Q: The target is the head-tail joining protein from Paracoccaceae: MSVFSAAMDVIFTNPAMAVEAVWTSADEAQSRPVRLIWKRPDEELSFGQAQIVAETAVADIRVLDLASPRQGDRLAIGALLYEVIGDPRRDREGLIWTMDLTPL

The starting antibody Fv, numbered sequentially along each chain, is: VH: EVKLLESGGGLVKPGGSLKLSCTASGITISLDYMSWVRQIPEKRLEWVASIWGAGYELYPDSVAGRFTISRDNVRNILYLQMSSLRSEDTALYYCARGFHLSYWGQGTLVTVSS VL: DIVMTQAAFSNPVTLGTSASISCRSTKSLLRPNGTTRLYWYLQKPGQSPQLLIYQLSNRASGVPNRFSSSGSGTDFTLRISRVEAEDVGVYYCAQDLQLLDTFGGGTKLEIK

Here is the predicted structure of the unmutated complex.
Amino acid sequence: MSVFSAAMDVIFTNPAMAVEAVWTSADEAQSRPVRLIWKRPDEELSFGQAQIVAETAVADIRVLDLASPRQGDRLAIGALLYEVIGDPRRDREGLIWTMDLTPL
Amino acid sequence: EVKLLESGGGLVKPGGSLKLSCTASGITISLDYMSWVRQIPEKRLEWVASIWGAGYELYPDSVAGRFTISRDNVRNILYLQMSSLRSEDTALYYCARGFHLSYWGQGTLVTVSS
Amino acid sequence: DIVMTQAAFSNPVTLGTSASISCRSTKSLLRPNGTTRLYWYLQKPGQSPQLLIYQLSNRASGVPNRFSSSGSGTDFTLRISRVEAEDVGVYYCAQDLQLLDTFGGGTKLEIK
Repeated sequence: MSVFSAAMDVIFTNPAMAVEAVWTSADEAQSRPVRLIWKRPDEELSFGQAQIVAETAVADIRVLDLASPRQGDRLAIGALLYEVIGDPRRDREGLIWTMDLTPL
Repeated sequence: EVKLLESGGGLVKPGGSLKLSCTASGITISLDYMSWVRQIPEKRLEWVASIWGAGYELYPDSVAGRFTISRDNVRNILYLQMSSLRSEDTALYYCARGFHLSYWGQGTLVTVSS
Repeated sequence: DIVMTQAAFSNPVTLGTSASISCRSTKSLLRPNGTTRLYWYLQKPGQSPQLLIYQLSNRASGVPNRFSSSGSGTDFTLRISRVEAEDVGVYYCAQDLQLLDTFGGGTKLEIK
């Protein structure tokens, strides 16, 4: 186990660093909980409505937690609903998926 | 295989209340975007409620304040509590799963008539 | 609010020929990310609606490739090549641009 792999495990299991989300495949055949690191440039929430407005974001998910993410997959992070845009990218070690998110 | 089955429909007077149930199998409703959609007897489909995540809810103006979507995650049941019912709420009520409404139940009929 | 408009009836078609069903929205359904939030559903007689097409042109699982959908930001067409008897029913377009779903009034496919 590399130092990088061990560090990633600590980060993704730490509730202060990673958040719970629900991943749904693009065809909606599968849904399951995942842990991810959520990187947002800015965020705004609408008061008095269930509707939520969010800007584009980036998410990191361990390959061990999600083997084959694709464009069009969905992530629910709290009240925010996102769609994966473009192809997910692996890091140099092949341990982490990075994906760009757009609000639904 | 996903199966959704609605129940609890019936005849009710204007101003009355009714609670619909949707039993689900083949999915875990706490993980999904779940909706109620109604069909006025002739043709029109109308979305009436959605729930997702930790219990976030969304409603159109036509039912906001009168209908409440909820779920029992242990029993895997989706609910629609309808209050202050009006004749225009008469419809066949479906539960549906997903952002694309990819799975639908068979519907349960609600008739609001004086 | 986004209004989805359909004619109540299609022109009757002969089995084995093509049919087209039109849908128009009052606002563009194209999102900045390039996806178009248009959906098609079929309700066969006595059945609940079933998803045919999601996000303009993607066929749902199990939907034959003789169904296709295309369009611009506000004008959309569902095309059925080689219409079969099982295709009879009411076709609804819908949008979910702001998660506030709205449906067209439905177009009944008629066979000569």

A: All structures and binding effects here are predictions, not measurements, and may be mistaken.

Q: What does heavy G55A + light Q98H do?

A: The mutant comes out ahead in the prediction, and both substitutions stay. In CDR-H2, heavy G55 has no stable contact, whereas alanine rests against target A79, plausibly a good match of small nonpolar groups. Light 98 in CDR-L3 makes no lasting contact either way. The binder also shifts, with heavy W52 losing its hydrogen bond to the target A79 backbone and reaching target V22 and T24. Neither substitution can take sole credit.

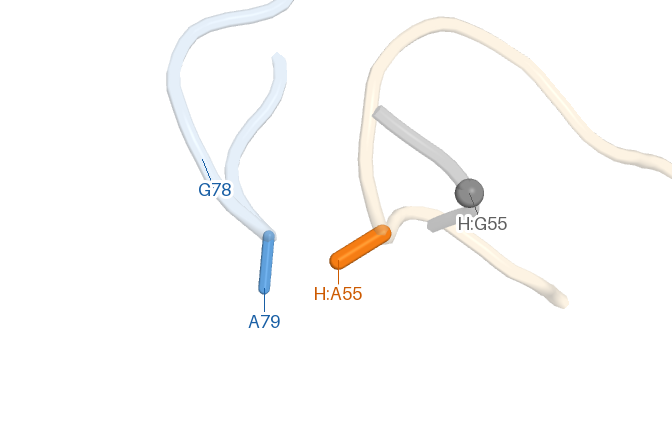
Heavy G55A near target G78 and A79, with the old binder overlaid on the new pose, the old side chain gray, the new one orange and target residues blue. Dashes in these pictures mark polar contacts in a single prediction; a bond that most other predictions lack is treated as absent in the text.

Q: How about heavy A55L + heavy Y56W + light R37D?

A: Predicted affinity is lower. The larger CDR-H2 residues cover more of target G78 to L81, and light 37 no longer holds a positive charge near target R74. However, heavy H100 loses its contacts with target D27 and E28, which may outweigh those gains.

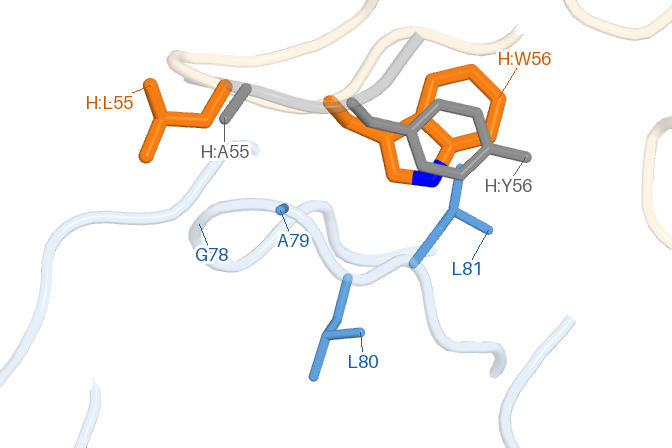
Heavy A55L + Y56W beside target G78, A79, L80 and L81.

Q: And heavy F99Y + light R31Y + light L99W?

A: It ranks far worse. Tyrosine at heavy 99 in CDR-H3 keeps most of the phenylalanine's contacts, and light W99 reaches target L81 as well as L104. But light 31 in CDR-L1 trades its salt bridge with target E83 for contacts at P103 and L104, and the binder moves, drawing heavy W52 off target V22, T24 and R74. Either loss could contribute.

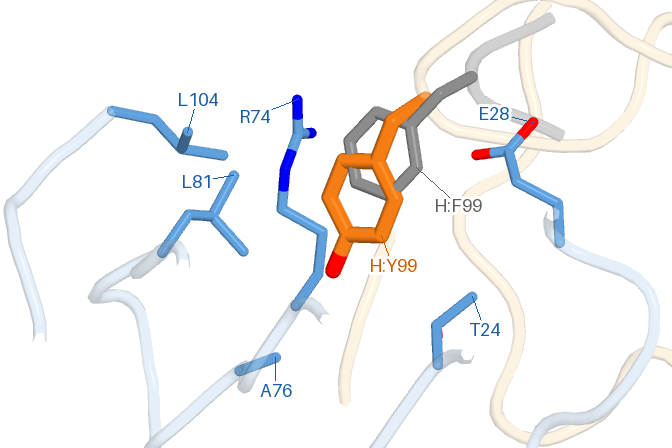
Heavy F99Y among target T24, E28, R74, L81 and L104.

Q: What happens with heavy G98I + F99W?

A: This is expected to hurt. Heavy G98 only grazes target E28, and isoleucine finds no steady partner. Tryptophan at heavy 99 still touches target T24 and E28, but loses R74, L81 and the backbone hydrogen bond to E28. The pair may be too bulky for CDR-H3 to sit as before.

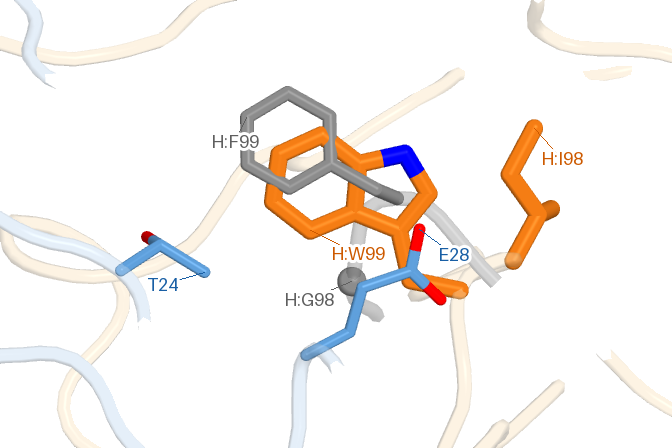
Heavy G98I + F99W near target T24 and E28, with the old binder overlaid on the new pose.

Q: What about heavy H100N alone?

A: It is expected to be a stronger binder and becomes the best design so far. Asparagine at this CDR-H3 position keeps histidine's backbone and side-chain hydrogen bonds to target E28, while giving up its packing against D27 and E28. The contacts don't explain the gain.

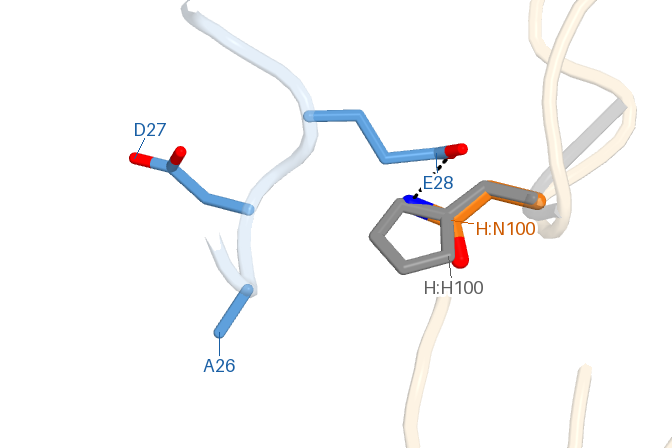
Heavy H100N beside target A26, D27 and E28.

Q: How does heavy A55N + light R37Y fare?

A: It comes out far behind in the prediction. Light Y37 in CDR-L1 removes a like charge near target R74 and hydrogen-bonds to E83. Heavy N55, though, loses alanine's contact with target A79, and the binder shifts, taking heavy L31 off target S31 and R32. A polar amide may suit that small nonpolar spot poorly, but its effect is not isolated.

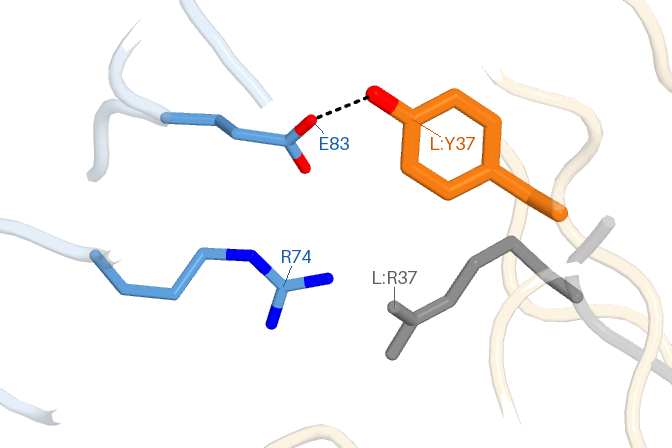
Light R37Y with target R74 and E83.

Q: And heavy L31S + G98F?

A: Predicted affinity is far lower, and the binder cannot be placed reliably. In the best design so far, heavy L31 in CDR-H1 lies against target S31, R32 and P33. Serine offers less packing surface, and a ring at heavy 98 might crowd the loop near target E28.

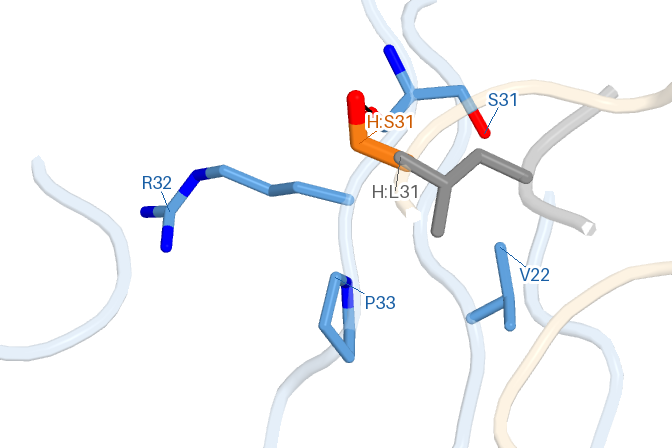
Heavy L31S with target V22, S31, R32 and P33.

Q: What does heavy W52I + heavy N100F + light L100R give?

A: It ranks better, and all three are carried forward. Heavy W52 spreads across target V22, T24, R74 to A76 and L81, while isoleucine touches just the nonpolar A76 and L81. Heavy F100 gives up the side-chain hydrogen bond to target E28, keeps the backbone one and lies against D27 and E28. Light 100 has no stable contact before or after.

Elsewhere, heavy L31 and A55 gain backbone hydrogen bonds to target S31 and G78 respectively, while heavy D32 and R97 lose their hydrogen bonds. A smaller heavy 52 may let CDR-H2 settle closer, though the substitutions' effects cannot be separated.

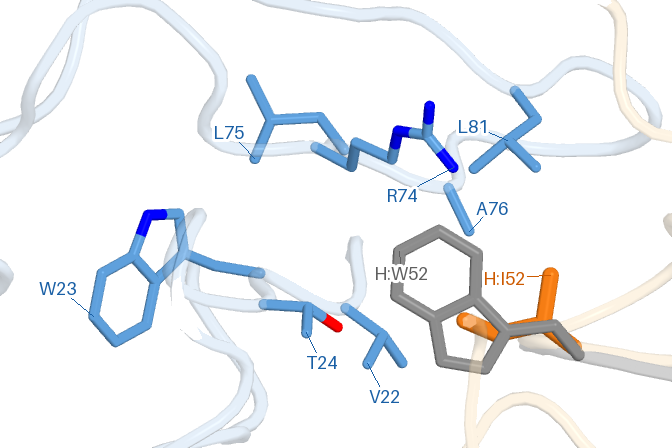
Heavy W52I facing target V22, T24, R74, A76 and L81.

Q: What about heavy I52F?

A: That is expected to be a much weaker binder. Phenylalanine keeps target L81 but touches A79 instead of A76, and a new salt bridge from light R37 to target E83 does not compensate. Both isoleucine and tryptophan can reach target A76, so the fit there probably matters more than size alone.

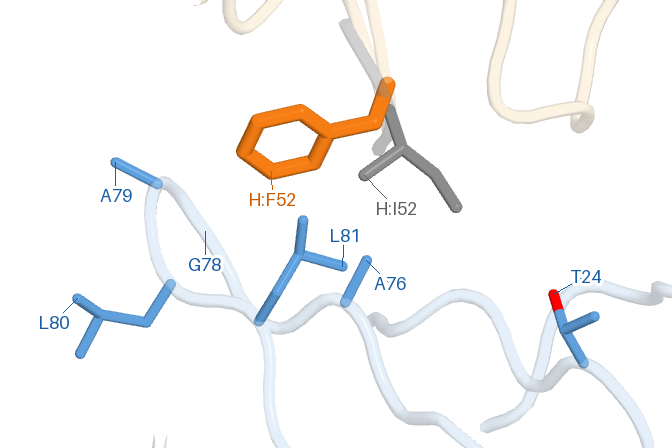
Heavy I52F near target A76, A79 and L81.

Q: How does heavy A54K + G98S + F99N do?

A: It ranks far worse, with no dependable model of the complex. Heavy A54 and G98 only brush the target beforehand, but heavy F99 sits against target T24, R74 and L81. Replacing that ring with a small amide is a plausible cause, although the other substitutions may contribute.

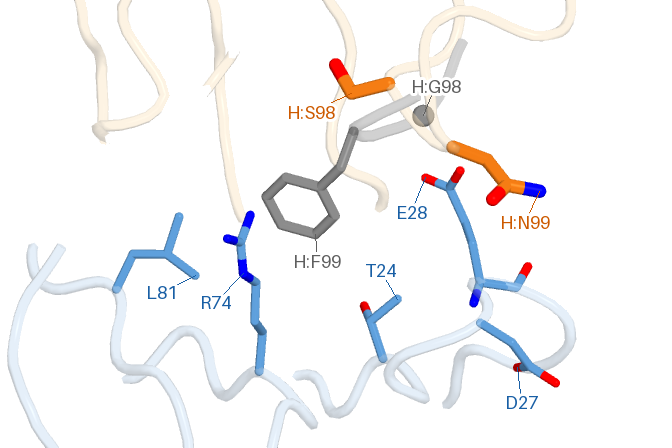
Heavy G98S + F99N overlaid on the earlier design's pose, near target T24, E28, R74 and L81.

Q: And heavy Y33R by itself?

A: Predicted affinity is much lower, and where the mutant would sit is uncertain. Heavy Y33 in CDR-H1 leans on target L81, as do heavy I52, Y56 and F99. A charged arginine probably fits poorly in this hydrophobic cluster.

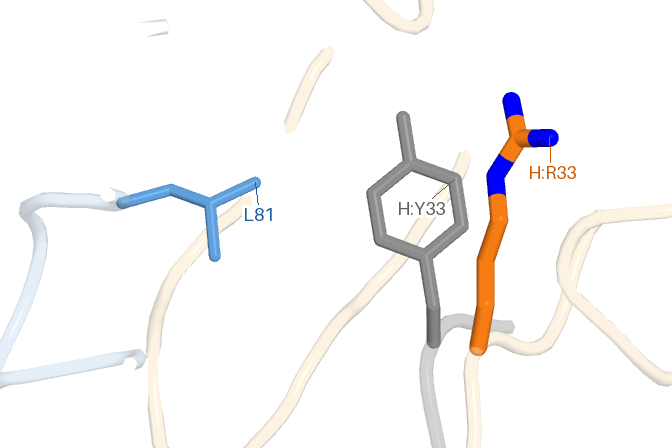
Heavy Y33R beside target L81.

Q: What happens with heavy S30R + Y56S?

A: It falls far behind in the prediction. Heavy Y56 covers target A79, L80 and L81, whereas serine hydrogen-bonds to target I85 and D100 in a shifted pose. Heavy 30 moves from the edge of target V22 to the edge of R40 to D42, and heavy Y33 leaves target L81. The new polar contacts seem a poor replacement for the hydrophobic ones.

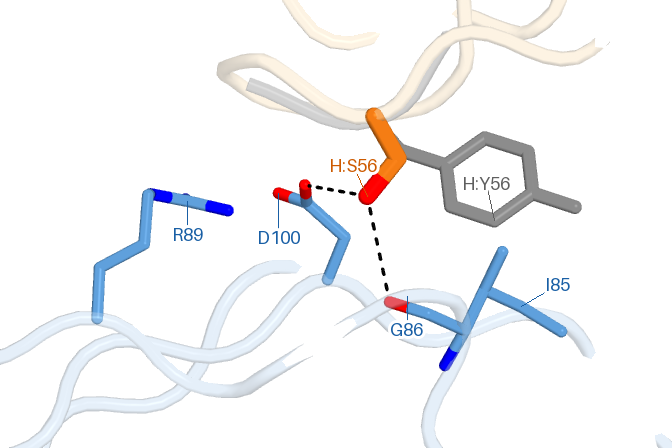
Heavy Y56S near target I85 and D100, with the old binder overlaid on the new pose.

Q: What about heavy L31I + I52V + G98S?

A: Together they are expected to hurt greatly. Heavy I31 keeps leucine's contacts and adds target V22, but the shorter heavy V52 holds target A76 without reaching L81. Heavy S98 has no steady contact. Heavy Y33 also loses target L81, and heavy F99 loses target T24 and its bond to E28. A new salt bridge from light D96 to target R74 apparently cannot offset this loosening.

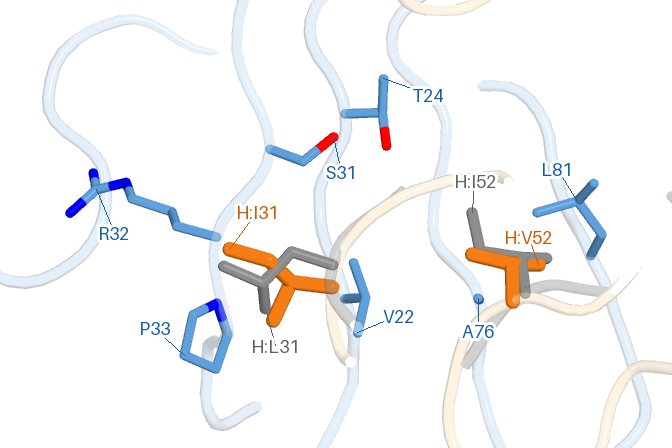
Heavy L31I + I52V with target V22, S31, R32, P33, A76 and L81.

Q: How does heavy D32N + light R37Y compare?

A: Predicted affinity is about unchanged, so the best design so far stays. Heavy 32 only skims target S31 either way. Light Y37 again replaces a like charge near target R74 with a hydrogen bond to E83, for no net gain. This suggests that heavy A55N was the larger problem in the earlier pairing, although the surrounding design differs.

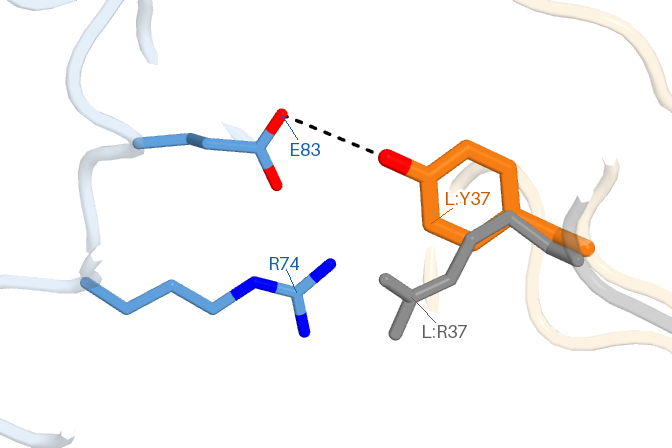
Light R37Y beside target R74 and E83.

Q: And heavy F100L + light R31N?

A: The mutant ranks far worse, and no reliable binding arrangement emerges. It removes both the ring lying against target D27 and E28 and the charge pairing with target E83. Either could be responsible.

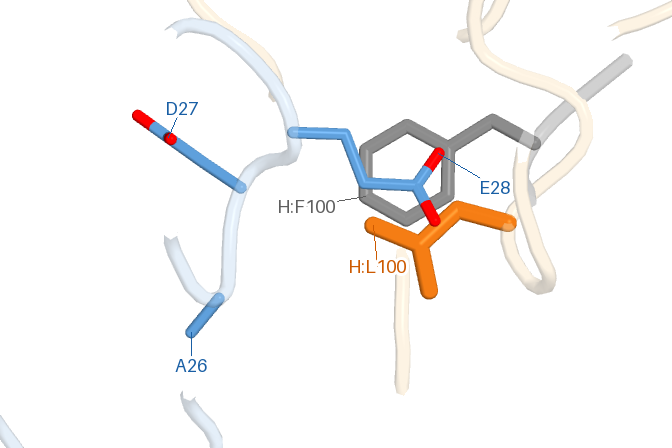
Heavy F100L near target A26, D27 and E28.

Q: Which design is best overall?

A: The one with heavy W52I + G55A + H100F and light Q98H + L100R relative to the start. It is expected to be a much stronger binder than the starting Fv, and its interface is modelled with confidence.

Its sequence is: VH: EVKLLESGGGLVKPGGSLKLSCTASGITISLDYMSWVRQIPEKRLEWVASIIGAAYELYPDSVAGRFTISRDNVRNILYLQMSSLRSEDTALYYCARGFFLSYWGQGTLVTVSS VL: DIVMTQAAFSNPVTLGTSASISCRSTKSLLRPNGTTRLYWYLQKPGQSPQLLIYQLSNRASGVPNRFSSSGSGTDFTLRISRVEAEDVGVYYCAQDLHLRDTFGGGTKLEIK

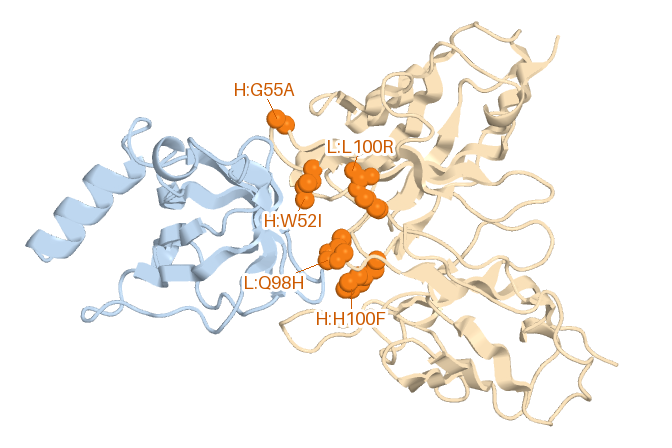
The final complex, with the target pale blue, the binder pale orange and side chains that differ from the start as orange spheres.

Q: What does this target want from a binder?

A: The predictions favor a hydrophobic cluster around target L81, with aromatic rings at heavy 33, 56 and 99 and an isoleucine at heavy 52 that also reaches target A76. Heavy 33 and 52 have the clearest support, from single substitutions. Around that cluster they favor alanine at heavy 55 against target A79, leucine at heavy 31 against target R32 and P33, phenylalanines at heavy 99 and 100 whose backbones bond to target E28, and arginine at light 31 pairing with target E83.

They disfavor arginine at heavy 33, phenylalanine at heavy 52 and, on the evidence of combined substitutions, small polar residues at heavy 31, 55, 56 or 99. Every mutant replacing heavy G98 also ranks worse, though always with other changes. Extra bulk or new hydrogen bonds do not raise predicted affinity when the central packing is lost.